Target, an aspartate kinase from Chloroflexota (possibly one domain of it): MPEENLPEKIKVGGVIQNSQLASISVLSVKDRPGIAAAILDALGRRNLNVQFIVQVIDHENHDQTVICVDRADLTACLETIDRLRPELQPAAVVAQPEVASIAIFGPDFRERPGIAGRMFKALAEQQINILAISTSISTVNCIIDLARLPDAYATLCRHFDIP

Starting design, a 77-residue minibinder: SKKEKAIEKYEELKESLKDEYLKEAIQKLVELFENEDDIKEIRSGFNEILGDYFDENYSEEGRSAFMKAILVYNEYQ

The two are predicted to dock like this:
Amino acid sequence: MPEENLPEKIKVGGVIQNSQLASISVLSVKDRPGIAAAILDALGRRNLNVQFIVQVIDHENHDQTVICVDRADLTACLETIDRLRPELQPAAVVAQPEVASIAIFGPDFRERPGIAGRMFKALAEQQINILAISTSISTVNCIIDLARLPDAYATLCRHFDIP
Amino acid sequence: SKKEKAIEKYEELKESLKDEYLKEAIQKLVELFENEDDIKEIRSGFNEILGDYFDENYSEEGRSAFMKAILVYNEYQ
Repeated sequence: MPEENLPEKIKVGGVIQNSQLASISVLSVKDRPGIAAAILDALGRRNLNVQFIVQVIDHENHDQTVICVDRADLTACLETIDRLRPELQPAAVVAQPEVASIAIFGPDFRERPGIAGRMFKALAEQQINILAISTSISTVNCIIDLARLPDAYATLCRHFDIP
Repeated sequence: SKKEKAIEKYEELKESLKDEYLKEAIQKLVELFENEDDIKEIRSGFNEILGDYFDENYSEEGRSAFMKAILVYNEYQ
């Protein structure tokens, strides 16, 4: 992997890392209004913070919800979600206790196409699985295995000019 | 099989999409799983396809499609 052959680094505002996460996937819940809200409300009532959430609805009307929480809170979060099982009836609840988030951020990425693609290709070069993604006009956030976080940061520094 | 199930889910995802660029991306995933058996090649190809197609699609449909593709891939592993 010769660094001298890389394209010019893309200037970004910075990188945000969180190495203290666990993920919980609440899978194949029959779609209805308020599933994500029910999960967030139940966790919020117990002061359990959600650091990342993404929800998708497939064409069979099943919801797939992935959240990330502080690793120290994982057991309490799973207990809380277990209380929702009768209401949600998910096909599975899957936890990964050792994940991390790594995100790049900067001004309005709409005017700078290729930012997310460059990030994903950088991670691909290091064989790092992307477990979940979330993007906005100013951030690209990837959830990855915790063990790969140092390699992820290093490859992003090779591709991005990080202050 | 896990491979056949993943291909079926990608075909269903492709059929649900309106955007032709997104359909092309998912078709590439179908072809990847049809043509490769080595998990290292599938991982590399998956990440490459994701990187090639994701940036041109900041729509809600695009973000949803790529997250669904990741979830199918996670089940395959």

The site spanned a target helix bearing A116, F120, K121 and A124, the following loop from Q127 to I130, and strands carrying L131 to T135 and V54 to D58. The binder lay against it mainly through helices 3 and 4, with helix 1 reaching target H59. All structures and outcomes were computed, and changes in binding reflect how a model rated each variant's interface.

Following L50→F and Q77→L, the binder was predicted to bind less tightly than the starting design. L50 in helix 3 had rested on target F120, and Q77 at the binder's tip had hydrogen-bonded to target N129. The variant could not be placed reliably, so crowding by the ring and loss of the bond both remained possible causes.

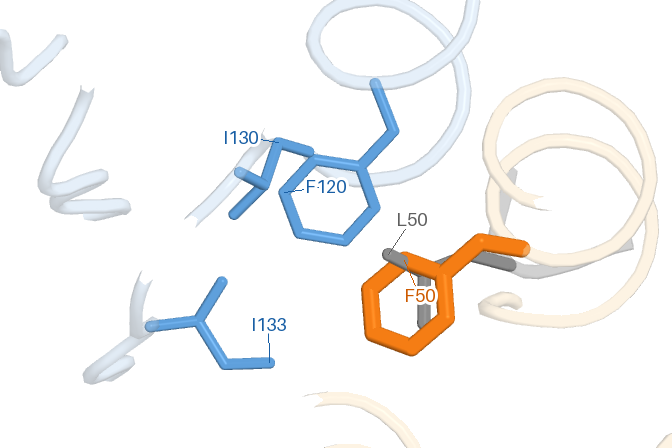
L50→F near target F120, I130 and I133, with the old side chain gray, the new one orange and target residues blue. The close-ups each come from a single predicted structure, whose polar contacts are dashed; some don't hold up in repeat predictions, and the text doesn't count them.

Y58→F, K68→L and V72→I probably improved binding greatly in the model, and this variant became the parent sequence. In helix 4, L68 gave up lysine's hydrogen bond to the backbone of target I57 but still lay against target V56 and D58, where leucine plausibly suited the valine. Neither F58 nor I72 held a steady contact, while binder N47 gained one with target I130. No single mutation could be credited.

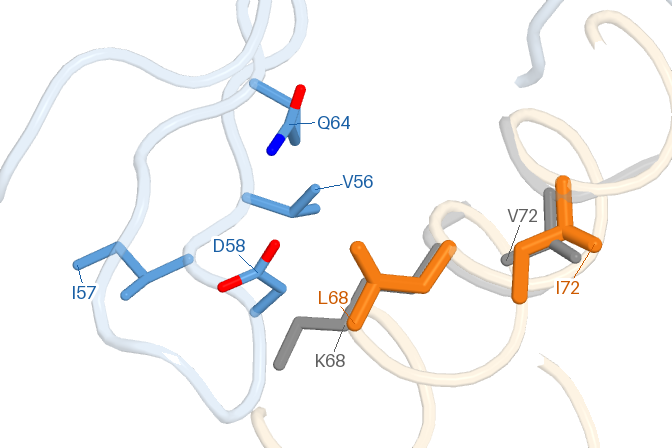
K68→L and V72→I, shown with target V56, I57, D58 and Q64.

Swapping in E48→D, E56→I and L71→R was expected to leave a much weaker binder. D48 gained a salt bridge to target K121, and R71 traded target Q64 for S25 and L27. I56 packed against target F109 and T135 but could not replace glutamate's hydrogen bonds to the backbone of G114, I115 and A116. Exposed amides at the start of a helix welcome a carboxylate, so that loss may have outweighed the gains.

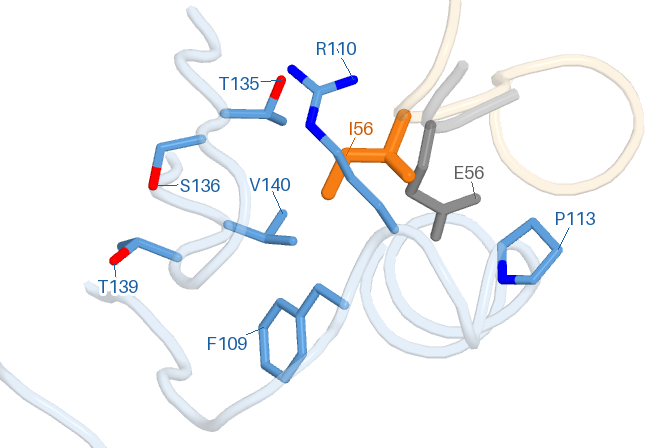
E56→I among target residues including F109, R110, P113 and T135.

Following R43→Y, N57→H and I72→V, predicted binding fell far below that of the parent sequence. Binder R43 had lain along target Q127 and N129, hydrogen-bonding to the latter, N57 had touched target R110, and I72 had no regular partner. No dependable pose emerged. A rigid tyrosine may have fitted the polar loop less well than a flexible arginine.

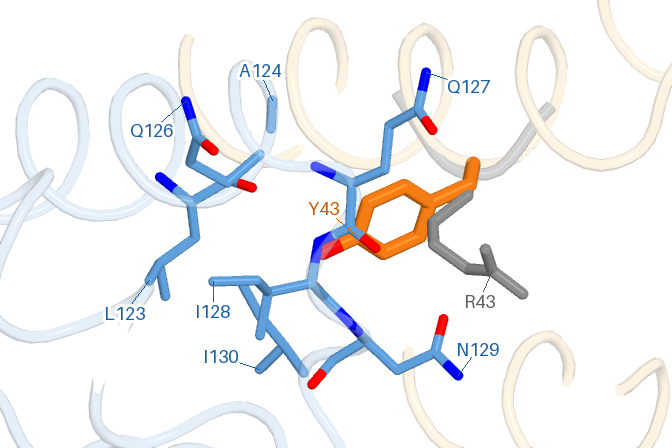
R43→Y beside target Q127, I128 and N129, with the variant laid onto the earlier pose.

E48→I and L68→M probably impaired binding, according to the model. Binder position 48 only grazed target K121 and A124 with either side chain. M68 kept leucine's contacts with target V56 and D58 and also reached Q64. The contacts did not explain the decline, though an acid near a lysine had been removed.

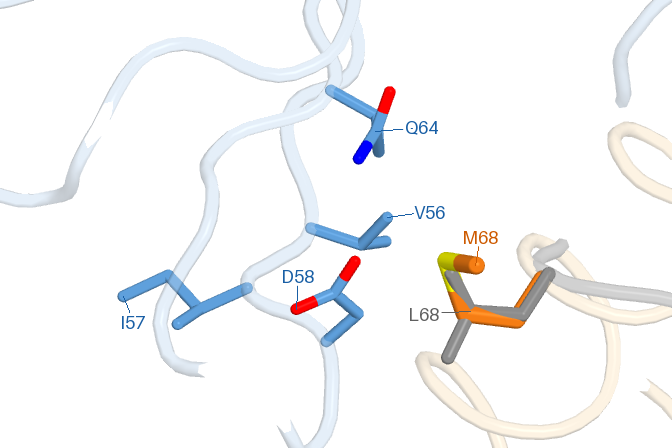
L68→M next to target V56, I57, D58 and Q64.

Swapping in M67→E, L71→K and N74→Q gave a far weaker predicted binder. Along helix 4, M67 had sat on target V54, V56 and A132, L71 on target Q64, and N74 had hydrogen-bonded to the backbone of target L131. The new pose was uncertain, but placing a carboxylate on that nonpolar patch would be costly.

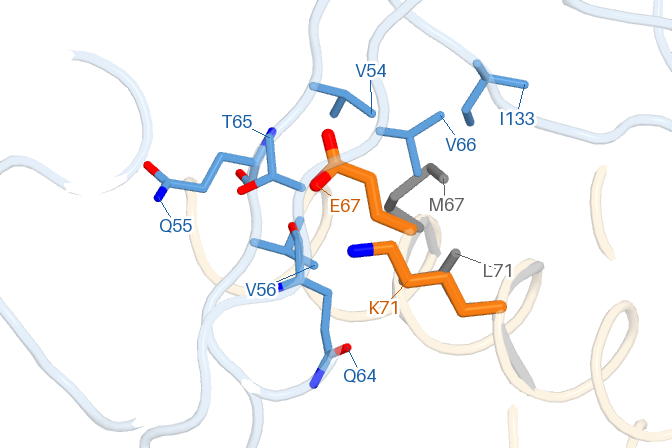
M67→E and L71→K near target V54, V56 and Q64, with the variant overlaid on the earlier pose.

Following F54→L, E56→Y and N74→T, the binder was expected to bind much less tightly. Binder F54 had spanned target A116, F120 and T135, whereas leucine reached only F120. Y56 merely brushed target P113 in place of glutamate's backbone bonds, and the shorter T74 lost target L131. Three attachments were reduced together, and any could have mattered.

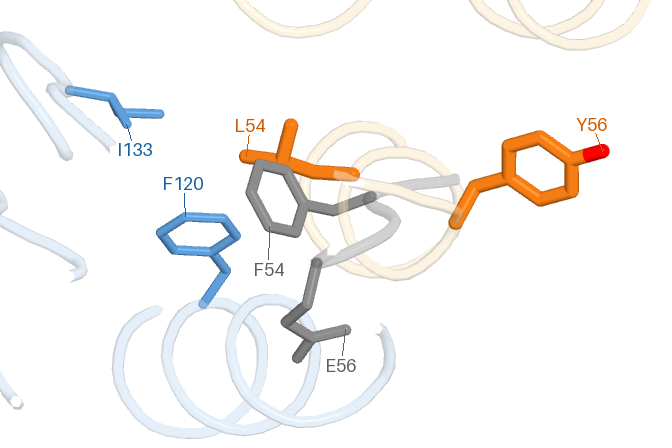
E56→Y and F54→L with target F120 and I133, the old binder laid onto the new pose.

L50→M, M67→W and N74→I probably impaired binding severely, as modelled. In the parent sequence L50 only skimmed target F120 and I130. Tryptophan may have been too bulky for methionine's place on target V54, V56 and A132, and isoleucine could not offer asparagine's side-chain bond to target L131. Without a reliable pose, these explanations stayed tentative.

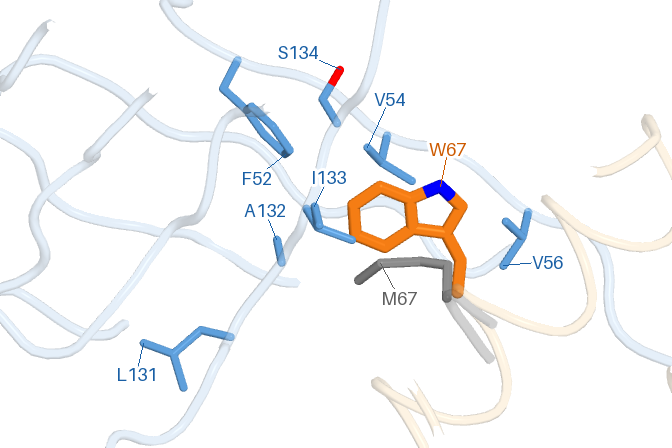
M67→W facing target residues including V54, V56, A132 and I133.

Swapping in K40→D, S64→A and L68→A was predicted to leave a far weaker binder. Binder K40 had touched target Q127, while S64 and L68 both lay on target V56, with L68 also reaching D58. The variant had no settled pose. Shrinking both helix 4 side chains may have left the valine uncovered.

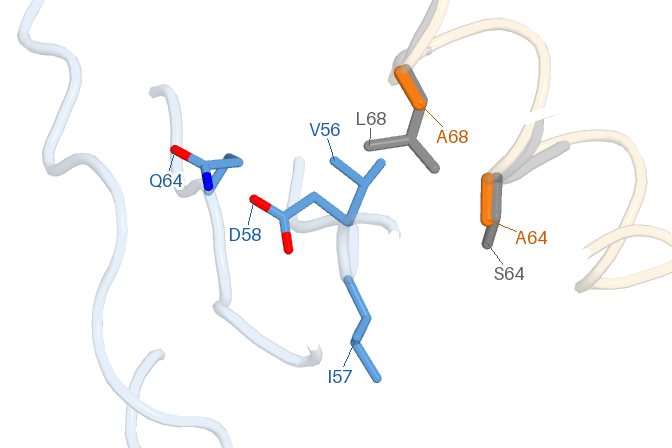
L68→A and S64→A opposite target V56, I57, D58 and Q64.

Following S44→P, E48→N and L50→K, computed binding dropped steeply. Binder S44 had hydrogen-bonded to the backbone of target A124, with E48 and L50 making light contacts nearby. The model could not place this variant with confidence. Proline could have distorted helix 3, and K50 would have brought a charge close to target F120 and I130.

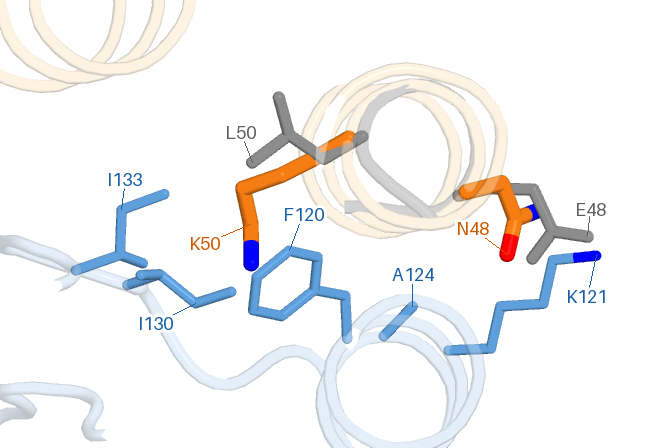
L50→K and E48→N near target F120, K121, A124 and I130, with the variant set onto the earlier pose.

F54→L, I70→V and Q77→K probably impaired binding in the model. L54 kept target A116 and F120 but lost T135, V70 kept target L131 and I133 but lost I130, and K77 no longer hydrogen-bonded to target N129. Binder N74 gained a backbone bond, while S44 and E56 each lost one. The smaller nonpolar side chains seemed to fill the site less completely.

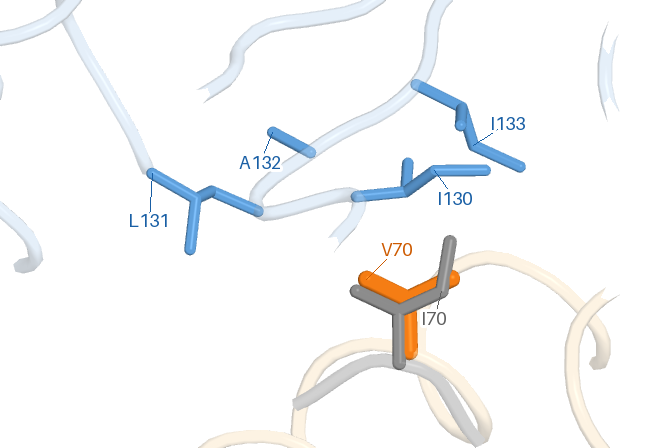
I70→V against target I130, L131, A132 and I133.

Swapping in E12→K and R63→I made a stronger predicted binder, which became the parent sequence. In helix 1, K12 rested on target H59 instead of hydrogen-bonding to it, and it removed an acid that had started near target E60. In helix 4, I63 packed on target I133 and T135, where arginine had only grazed T135. Binder D55 gained a salt bridge to target K121 and F58 met target F109 and R110, though a few helix 3 contacts lapsed. Either charge relief or closer packing could have helped.

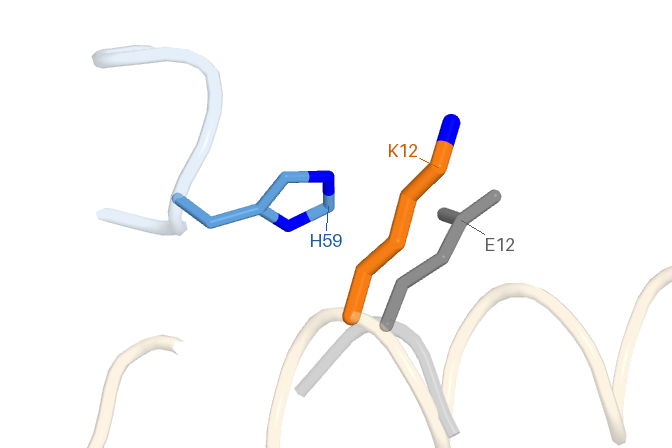
E12→K beside target H59.

Following K5→E, N57→H and I63→V, the binder was predicted to bind less tightly. Binder position 5 stayed clear of the target, H57 lost a faint contact with target P113, and V63 lost target I133 and scarcely reached T135. The D55 salt bridge and F58's contacts with target F109 and P113 also disappeared, suggesting a looser fit around the binder's loop.

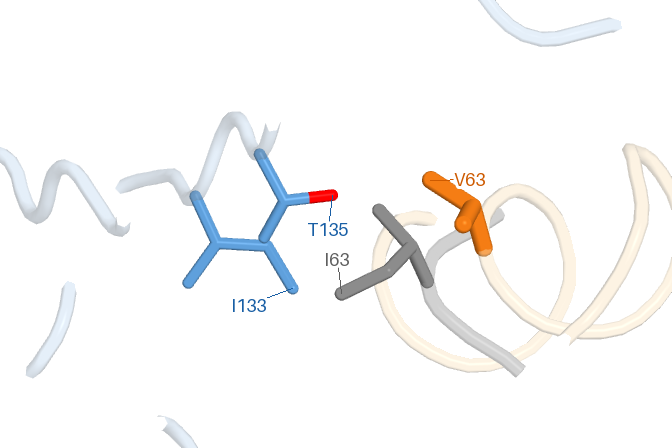
I63→V with target I133 and T135.

N57→H and I63→V, without the mutation at position 5, probably made little difference to modelled binding. Here H57 still brushed target P113 and V63 packed on both I133 and T135, so valine could serve in isoleucine's place. The comparison pointed to K5→E in the previous decline, although that residue had no contact to explain it.

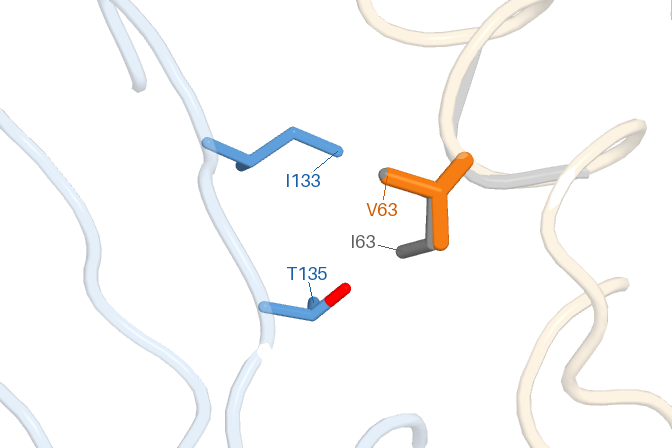
I63→V facing target I133 and T135.

Swapping in Y21→D, S59→T and I63→V was expected to leave a stronger binder, and all three entered the parent sequence. Neither D21 in helix 2 nor T59 in the loop held a target contact, and V63 kept only target T135. Binder K40 and R43 gained contacts with target Q127, and R43 with I128 too. Since valine had brought no gain before, an indirect effect of the other two on the binder's shape was plausible.

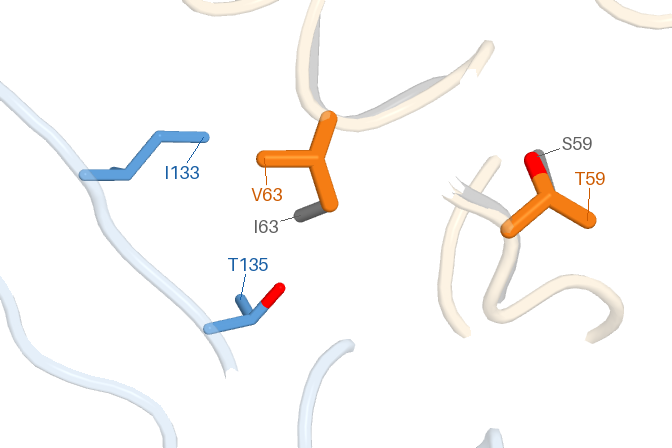
I63→V and S59→T, shown with target I133 and T135.

Following E15→D, G45→K and N57→H, the binder was predicted to bind about as tightly as the parent sequence, which was kept. Binder positions 15 and 45 had no steady target partner before or after, and H57 grazed target P113 as asparagine had. A backbone bond between binder D55 and target G114 was lost at no evident cost.

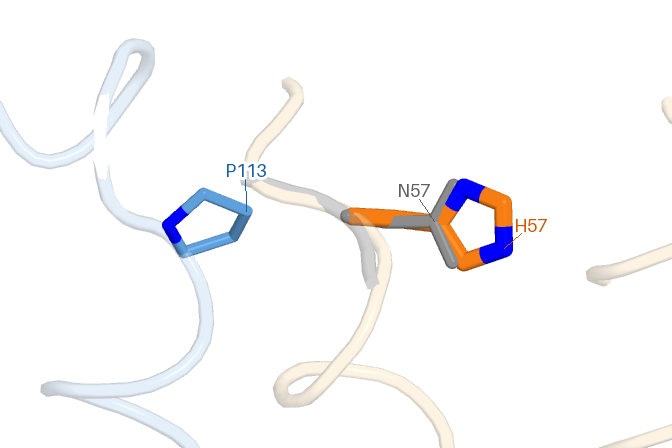
N57→H near target P113.

K5→E and Y73→L probably left computed binding about the same, and neither was carried forward. E5 again stayed away from the target, so its earlier apparent penalty did not look general. L73 in helix 4 lost tyrosine's slight touch on target N129. Binder M67 gained target I133, while K40 and R43 lost contacts with the target's Q127 loop.

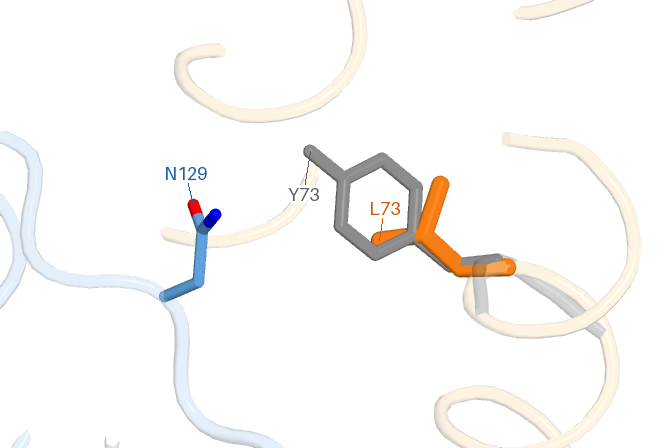
Y73→L next to target N129.

The best design carried E12→K, Y21→D, Y58→F, S59→T, R63→V, K68→L and V72→I. It had a confidently modelled interface and was predicted to bind far better than the start.

Final design: SKKEKAIEKYEKLKESLKDEDLKEAIQKLVELFENEDDIKEIRSGFNEILGDYFDENFTEEGVSAFMLAILIYNEYQ

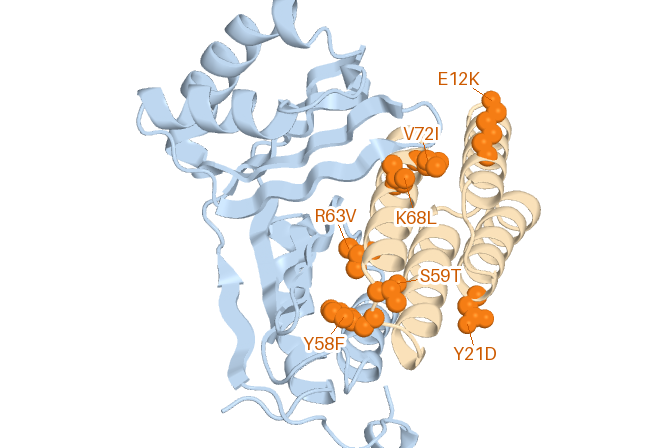
The whole final complex, with the target pale blue, the binder pale orange and side chains that differ from the start as orange spheres.

The predictions favored a nonpolar centre of well-matched side chains. Binder L50 and F54 covered target F120, M67 and L68 covered target V56, I70 lay on target I130, L131 and I133, and L71 met target Q64. Isoleucine or valine suited position 63 against target T135, and F58 ended up among target F109, R110 and P113.

Around that centre, the favored designs kept polar partners: binder S44, N47 and N74 for the backbone of target A124, I128 and L131, the acids D52 and D55 for target K121, and R43 along the target's Q127 to N129 loop. They also retained E56, although its backbone bonds were absent from the final interface, and placed lysine at position 12 by target H59.

The predictions disfavored variants that put charge at binder positions 50, 67 or 71, a large ring at 50 or 67, smaller side chains at 54, 68 or 70, or proline in helix 3, as well as those replacing E56 or N74. Because mutations came in groups, these preferences were inferred from combinations and were not established for any position alone.